Interviewer: What is the target?

Designer: FliS from Alicyclobacillaceae, a secretion chaperone for flagellin.

Interviewer: The target sequence is: MKGIQAYQQSSVQTSPSKLLLMLFDGFIRFCKQGQLMMKENRLDQANHWIVKAQNILVELMTTLNRKVAPELCENLYALYDFMYRHLVEANIKKDPSMIDDVIKLGTELRDTFQQASIQVAKEKSNK

The starting nanobody, numbered sequentially and not by an antibody scheme, is: EVQLVESGGGLVQAGGSLRLSCVASGISIENNVLAWYRQPPGNERDWVATIVGKNTLYADSVKGRFTVSRDNAKNTLYLQMNSLEPEDTATYYCWDHKNRIWGQGTLVTVSS

Folding the sequences together gives this model.
């Protein structure tokens, strides 16, 4: 549950957990598109998708609320920093296997937050 | 003050093995994103391996030969390097993504 609470709520139109899952889904999709373009040797398109994925990482980093769960936020920031740097290197080297690493981590993050969201909904319905 | 200190480098014959250590002080390495990089003579620092949570990630050039691990009780990151090749010759650095610090490096020389 703490992972969802670590994100700063800046908009009232979408719940924080729903927005977060949409960001992870978008991130994973953009990484996959960038990887596909690399494998097809469409390098200008690969760069386009990787930059879009990186913009999502920046959004994730800037919306962390360190007051709620400071240690978790530091660990998430470090993970997002690794993923950002890894995407830079993958793009420079045109190395799709480095994008596999980022997709794996992004998928695990998304699944972890999804399970936390399901558990919260389950606990509310049991009351 | 946060410090990372690498050790375990040296001269080894091709096909040999070494285990590098990176001892952290001033921080706990538990849950940190920690990495090994290497800088071959006259070249840029290249990524080698990263440990994040239960995940270990490797550069293609070292997959199957190198293993990254950590011992939280000793606050130490390890790199087990097997089947060493002359192309593995480099100064090896550990990197902490959380604190954005490098160790001072340990030299590995692999002779043919």

What is the site like?

Designer: It is mostly helical, with the target's hydrophobic L79, F82, L105 and L109 bordered by polar residues such as N75, D81, D101, K104 and E108. Every structure and binding effect here is computed, not measured.

Interviewer: The opening round makes two swaps in CDR2, V52A and G53L. Binder V52 rests on target L105, and G53 has no steady partner. Does the pair help or harm predicted binding?

Designer: It helps greatly, and becomes the running best. A52 still touches L105, while L53 reaches target L79, E108 and L109. Binder K54 gains a backbone hydrogen bond to E108, and binder H97 bonds to the backbone of target F82, though N55 loses its bond to target K104. Leucine probably covers exposed hydrophobic surface, but neither swap can take the credit alone.

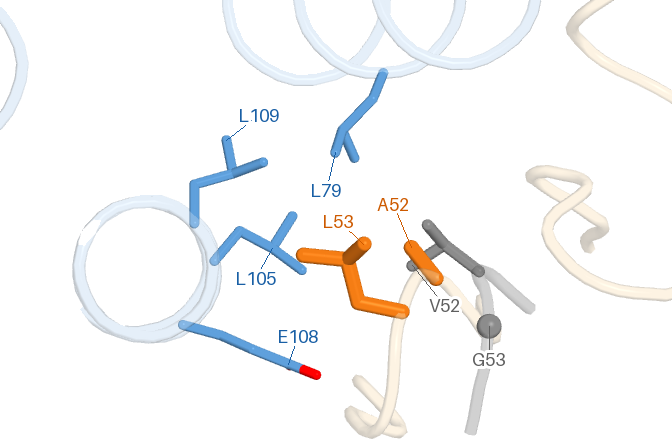
V52A and G53L near target L79, L105, E108 and L109, with old side chains gray, new ones orange and target residues blue. Only one of the repeated predictions is pictured each time, with dashes for its possible hydrogen bonds; the text follows the consensus of the predictions, so the two can differ.

Interviewer: Next is A52P, replacing the alanine against target L105. Is this predicted to be a worse binder than the running best?

Designer: Yes, far worse. Proline still touches L105, but binder V33 leaves target F82, N55 leaves L105, and H97 loses its hydrogen bond to target D81. The rigid ring may distort CDR2 and shift the whole fit.

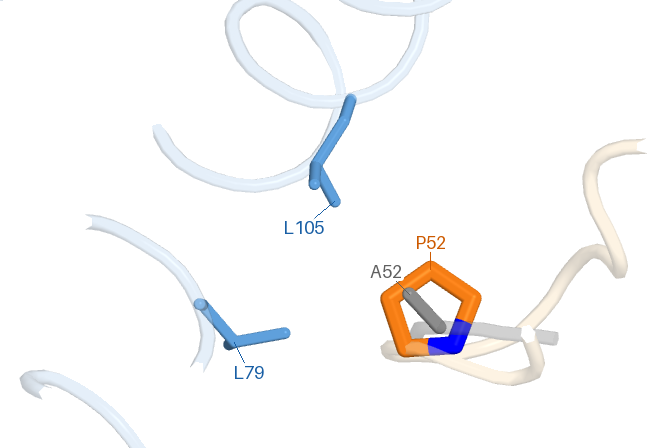
A52P beside target L79 and L105.

Interviewer: Now A52I with N55Y. Both old residues touch target L105, and N55 hydrogen-bonds to E108. Characterise the modelled effect.

Designer: Strongly unfavourable, with no reliable placement on the target. Two larger side chains may crowd the surface around L105, though either could be responsible.

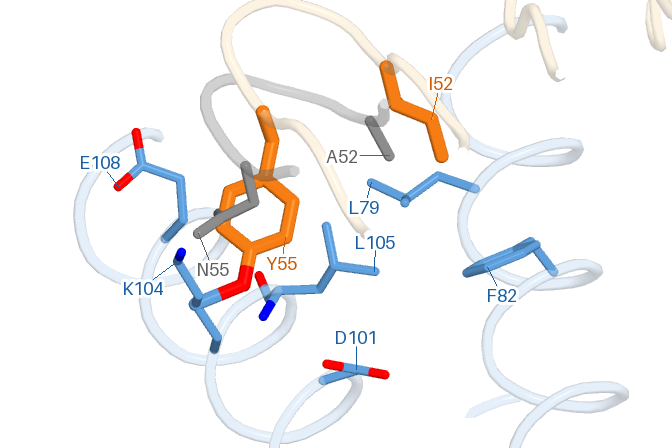
A52I and N55Y with target L79, F82, K104, L105 and E108.

Interviewer: L53R also comes with N55Y. The leucine covers target L79, E108 and L109, and the asparagine meets L105 and E108. How is this variant expected to compare with the running best?

Designer: It should bind much more weakly, and its position is uncertain. Arginine could in principle pair with E108, but it brings charge to a largely hydrophobic patch. The tyrosine may be at fault too.

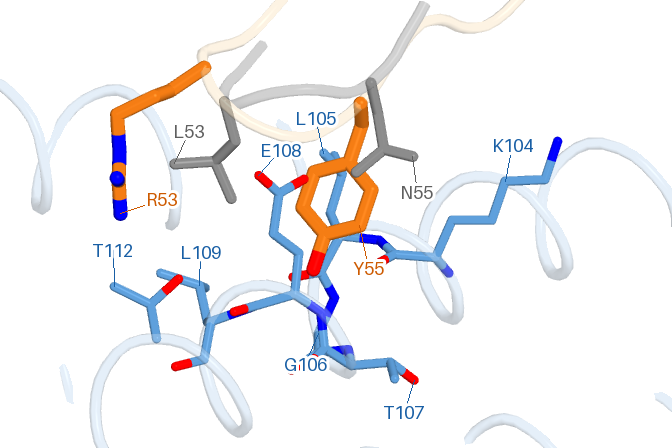
L53R and N55Y, laid onto the earlier pose, near target L105, E108 and L109.

Interviewer: Take V33T with L53D. Binder V33, in CDR1, lies against target L79 and F82, and L53 against L79, E108 and L109. Does that help or harm in the prediction?

Designer: It harms severely. The binder sits differently, with T33 grazing target Y84 and V88, and D53 finding no steady partner. Both swaps make hydrophobic contacts more polar, and aspartate may also be repelled by E108.

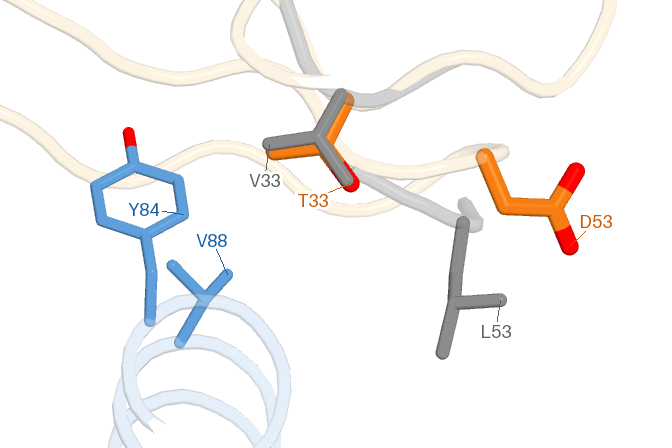
V33T and L53D near target Y84 and V88, with the old binder laid onto the new pose.

Interviewer: In CDR3, K98R replaces a lysine that touches target E74 and hydrogen-bonds to N75. Is predicted binding any worse?

Designer: No, it is about the same, so lysine stays. Arginine keeps the N75 bond and adds a salt bridge to E74. That pairing may be too exposed to water to add much.

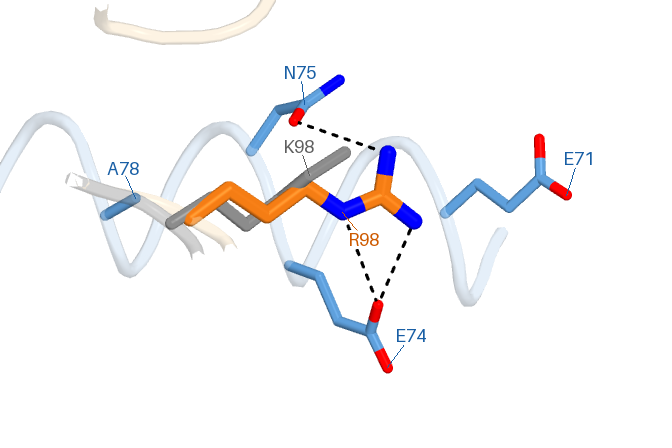
K98R with target E71, E74, N75 and A78.

Interviewer: Y58F changes a CDR2 residue with no steady target contact. What is the computed effect?

Designer: Neutral, and the swap is not kept. Phenylalanine makes no steady contact either, so the missing hydroxyl presumably matters little to the interface.

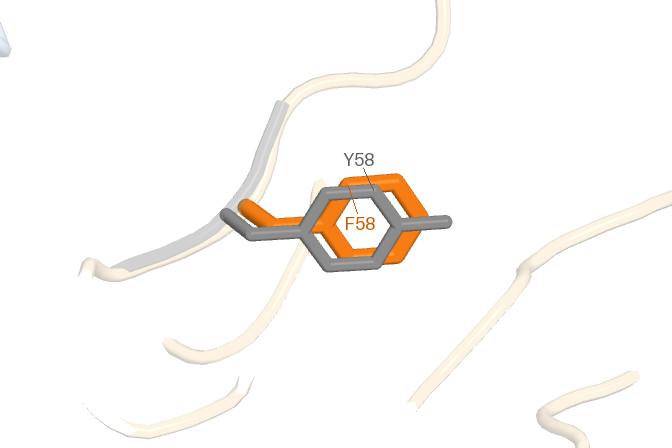
Y58F, with no target residue close enough to draw.

Interviewer: Then L57H with H97M. Binder L57 packs against target F82, D101 and L105. H97 touches A78 and F82, and hydrogen-bonds to D81 and the F82 backbone. How does the modelled binding compare?

Designer: It is far weaker than the running best, with no dependable pose. Histidine puts polarity on a hydrophobic surface, while methionine cannot replace the hydrogen bonds at 97. Either might explain it.

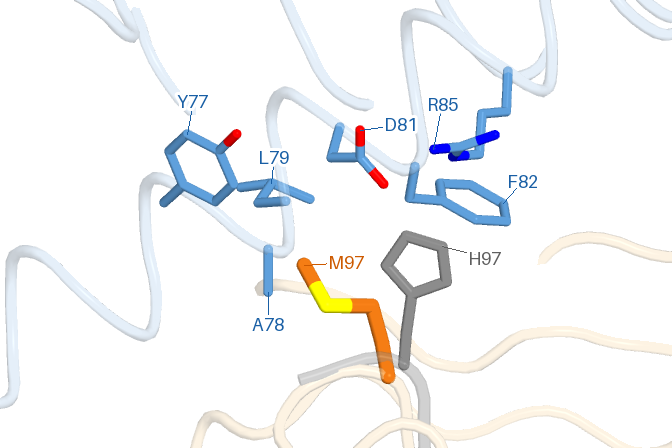
H97M, laid onto the earlier pose, near target A78, D81 and F82.

Interviewer: What about K54R with L57A? Binder K54 lies against target E108 and bonds to it through its backbone, and L57 covers F82, D101 and L105. Predicted help or harm?

Designer: Great harm, and the binder cannot be placed with confidence. Arginine keeps the charge, whereas alanine removes much of the leucine's packing surface. I suspect L57A more, but this round cannot separate them.

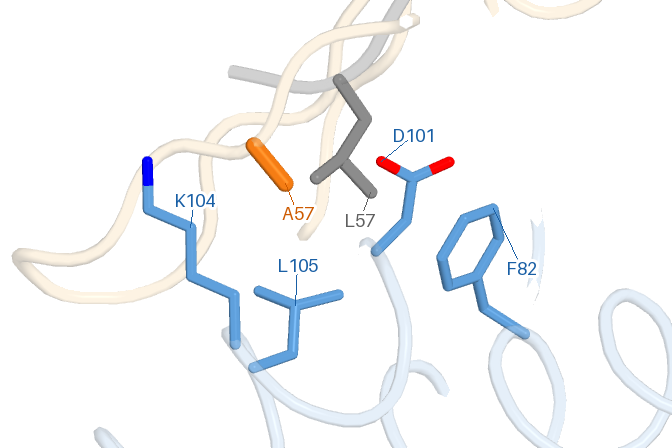
L57A with target F82, D101, K104 and L105.

Interviewer: A52V and L57W enlarge two residues that touch target L105, with L57 also meeting F82 and D101. Is the binder expected to be worse?

Designer: Yes, much worse, with no trustworthy pose. Valine fits in the starting design, so tryptophan's bulk is the likelier problem, although valine may fit differently beside L53.

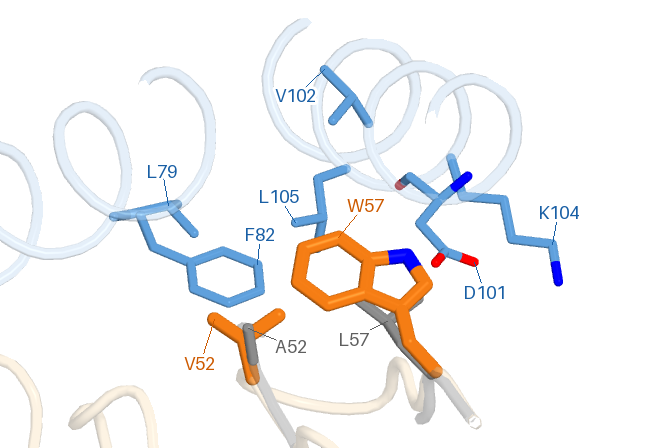
A52V and L57W, laid onto the earlier pose, near target F82, D101 and L105.

Interviewer: Now N31D with A52P. Binder N31, in CDR1, only brushes target N75, and A52 sits on L105. Characterise the predicted effect.

Designer: Very unfavourable, and no clear binding position emerges. Proline alone already carries a large penalty, so this says little about the aspartate.

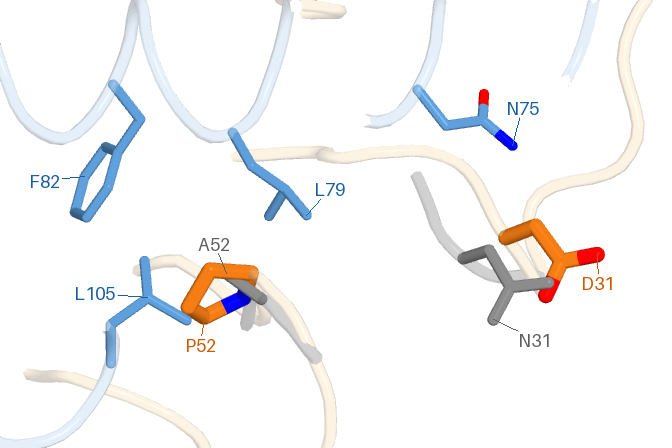
N31D and A52P with target N75, L79, F82 and L105.

Interviewer: L57R comes alone, replacing the leucine on target F82, D101 and L105. How should it bind compared with the running best?

Designer: Far more weakly, by the prediction, which gives no convincing pose. Acidic D101 is nearby, but a long, charged side chain apparently cannot stand in for leucine against F82 and L105.

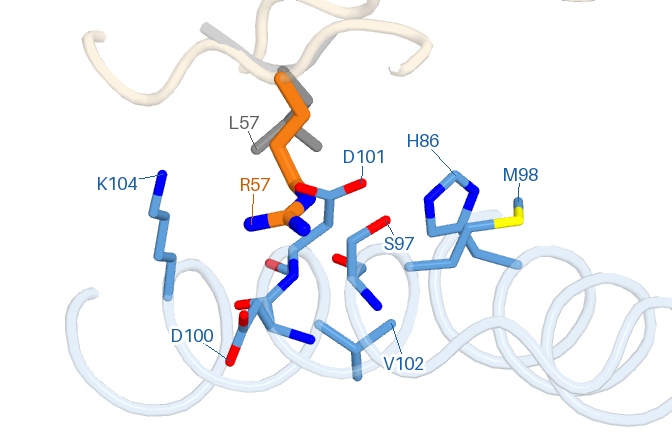
L57R, laid onto the earlier pose, near target H86, D101 and K104.

Interviewer: K54Y replaces the lysine that packs against target E108 and bonds to it through the backbone. Does it help or harm modelled binding?

Designer: It harms badly. Tyrosine hardly reaches E108, the backbone bond goes, and binder H97 loses its bond to the F82 backbone, though V33 picks up target A78. Tyrosine offers the same backbone atoms, so the loop probably shifts. Losing a positive charge beside E108 may also matter.

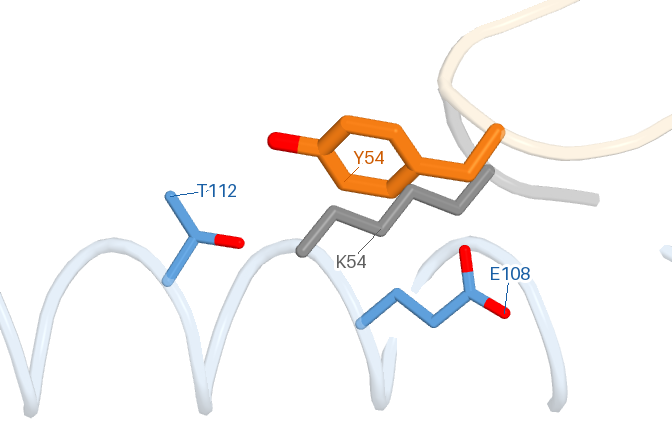
K54Y with target E108 and T112.

Interviewer: N55L replaces the asparagine that touches target L105 and hydrogen-bonds to E108. Is predicted binding worse?

Designer: Yes, plainly worse. Leucine packs against K104 and L105 but cannot hydrogen-bond to E108 with its side chain. Binder K54 also trades its backbone bond to E108 for a salt bridge. The new contacts seem not to repay the lost hydrogen bonds.

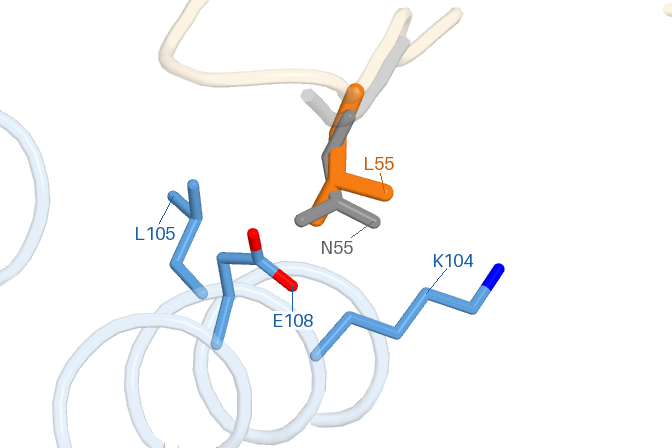
N55L with target K104, L105 and E108.

Interviewer: N55S changes that same asparagine, with its L105 contact and E108 bond. What is the computed effect?

Designer: Favourable: binding improves, and this becomes the running best. Serine keeps the E108 bond and touches K104 in place of L105, while binder T56 gains a backbone hydrogen bond to K104. A smaller polar side chain probably lets the loop settle closer to the helix.

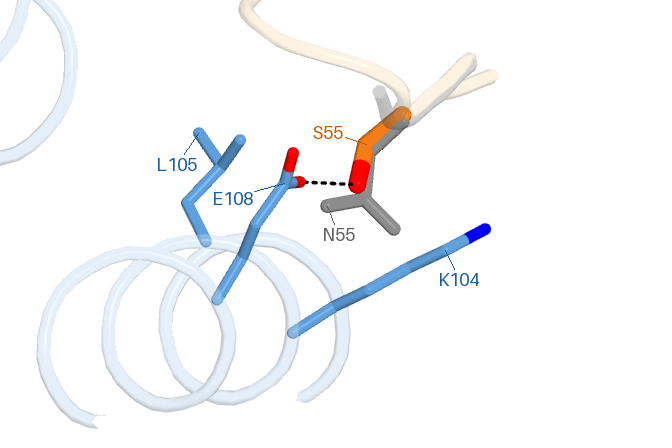
N55S with target K104, L105 and E108.

Interviewer: H97Q replaces the binder histidine that touches target A78 and F82 and bonds to D81 and the F82 backbone. How does its predicted binding compare with the running best?

Designer: It is about the same, so histidine stays. Glutamine keeps the packing and the D81 bond. The bond to the F82 backbone goes, as does binder K98's contact with A78, suggesting that neither is essential.

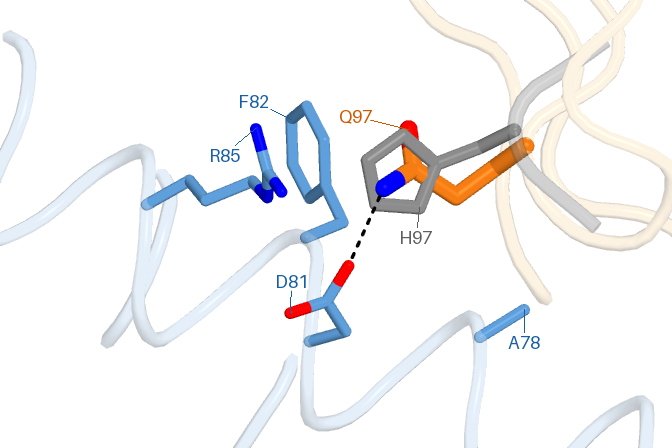
H97Q with target A78, D81, F82 and R85.

Interviewer: Which design is best overall?

Designer: The one carrying V52A, G53L and N55S, which has a confidently modelled interface and is predicted to bind far better than the start.

Its sequence is: EVQLVESGGGLVQAGGSLRLSCVASGISIENNVLAWYRQPPGNERDWVATIALKSTLYADSVKGRFTVSRDNAKNTLYLQMNSLEPEDTATYYCWDHKNRIWGQGTLVTVSS

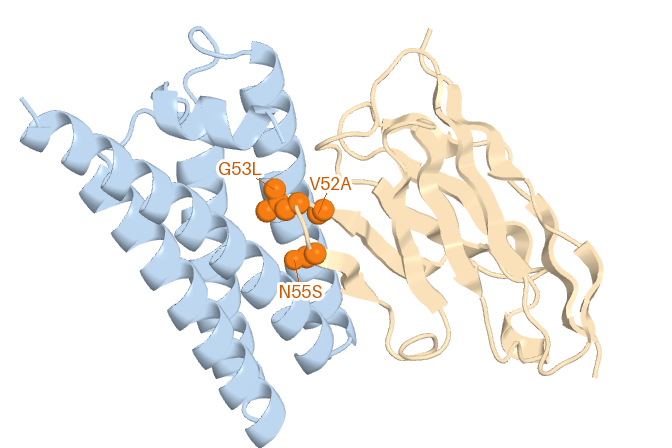
The final complex, with the target pale blue, the binder pale orange and side chains that differ from the start as orange spheres.

Interviewer: So what does this target want from a binder?

Designer: The predictions favour compact hydrophobic cover over target L79, F82, L105 and L109. CDR2 supplies most of it, with alanine at 52 and leucines at 53 and 57, supported by binder V33 and T50. Beside that patch, they favour lysine at 54 and a small polar residue at 55, with the loop hydrogen-bonding to target E108 and K104.

In CDR3, histidine or glutamine at binder 97 can pack against F82 and bond to D81, and lysine or arginine serves at 98, beside target E74 and N75.

The predictions argue against proline at 52, tyrosine at 54, leucine at 55 and arginine at 57. Less certainly, since those swaps come in pairs, they also disfavour charge at 53, tyrosine at 55, and a much larger or smaller side chain at 57.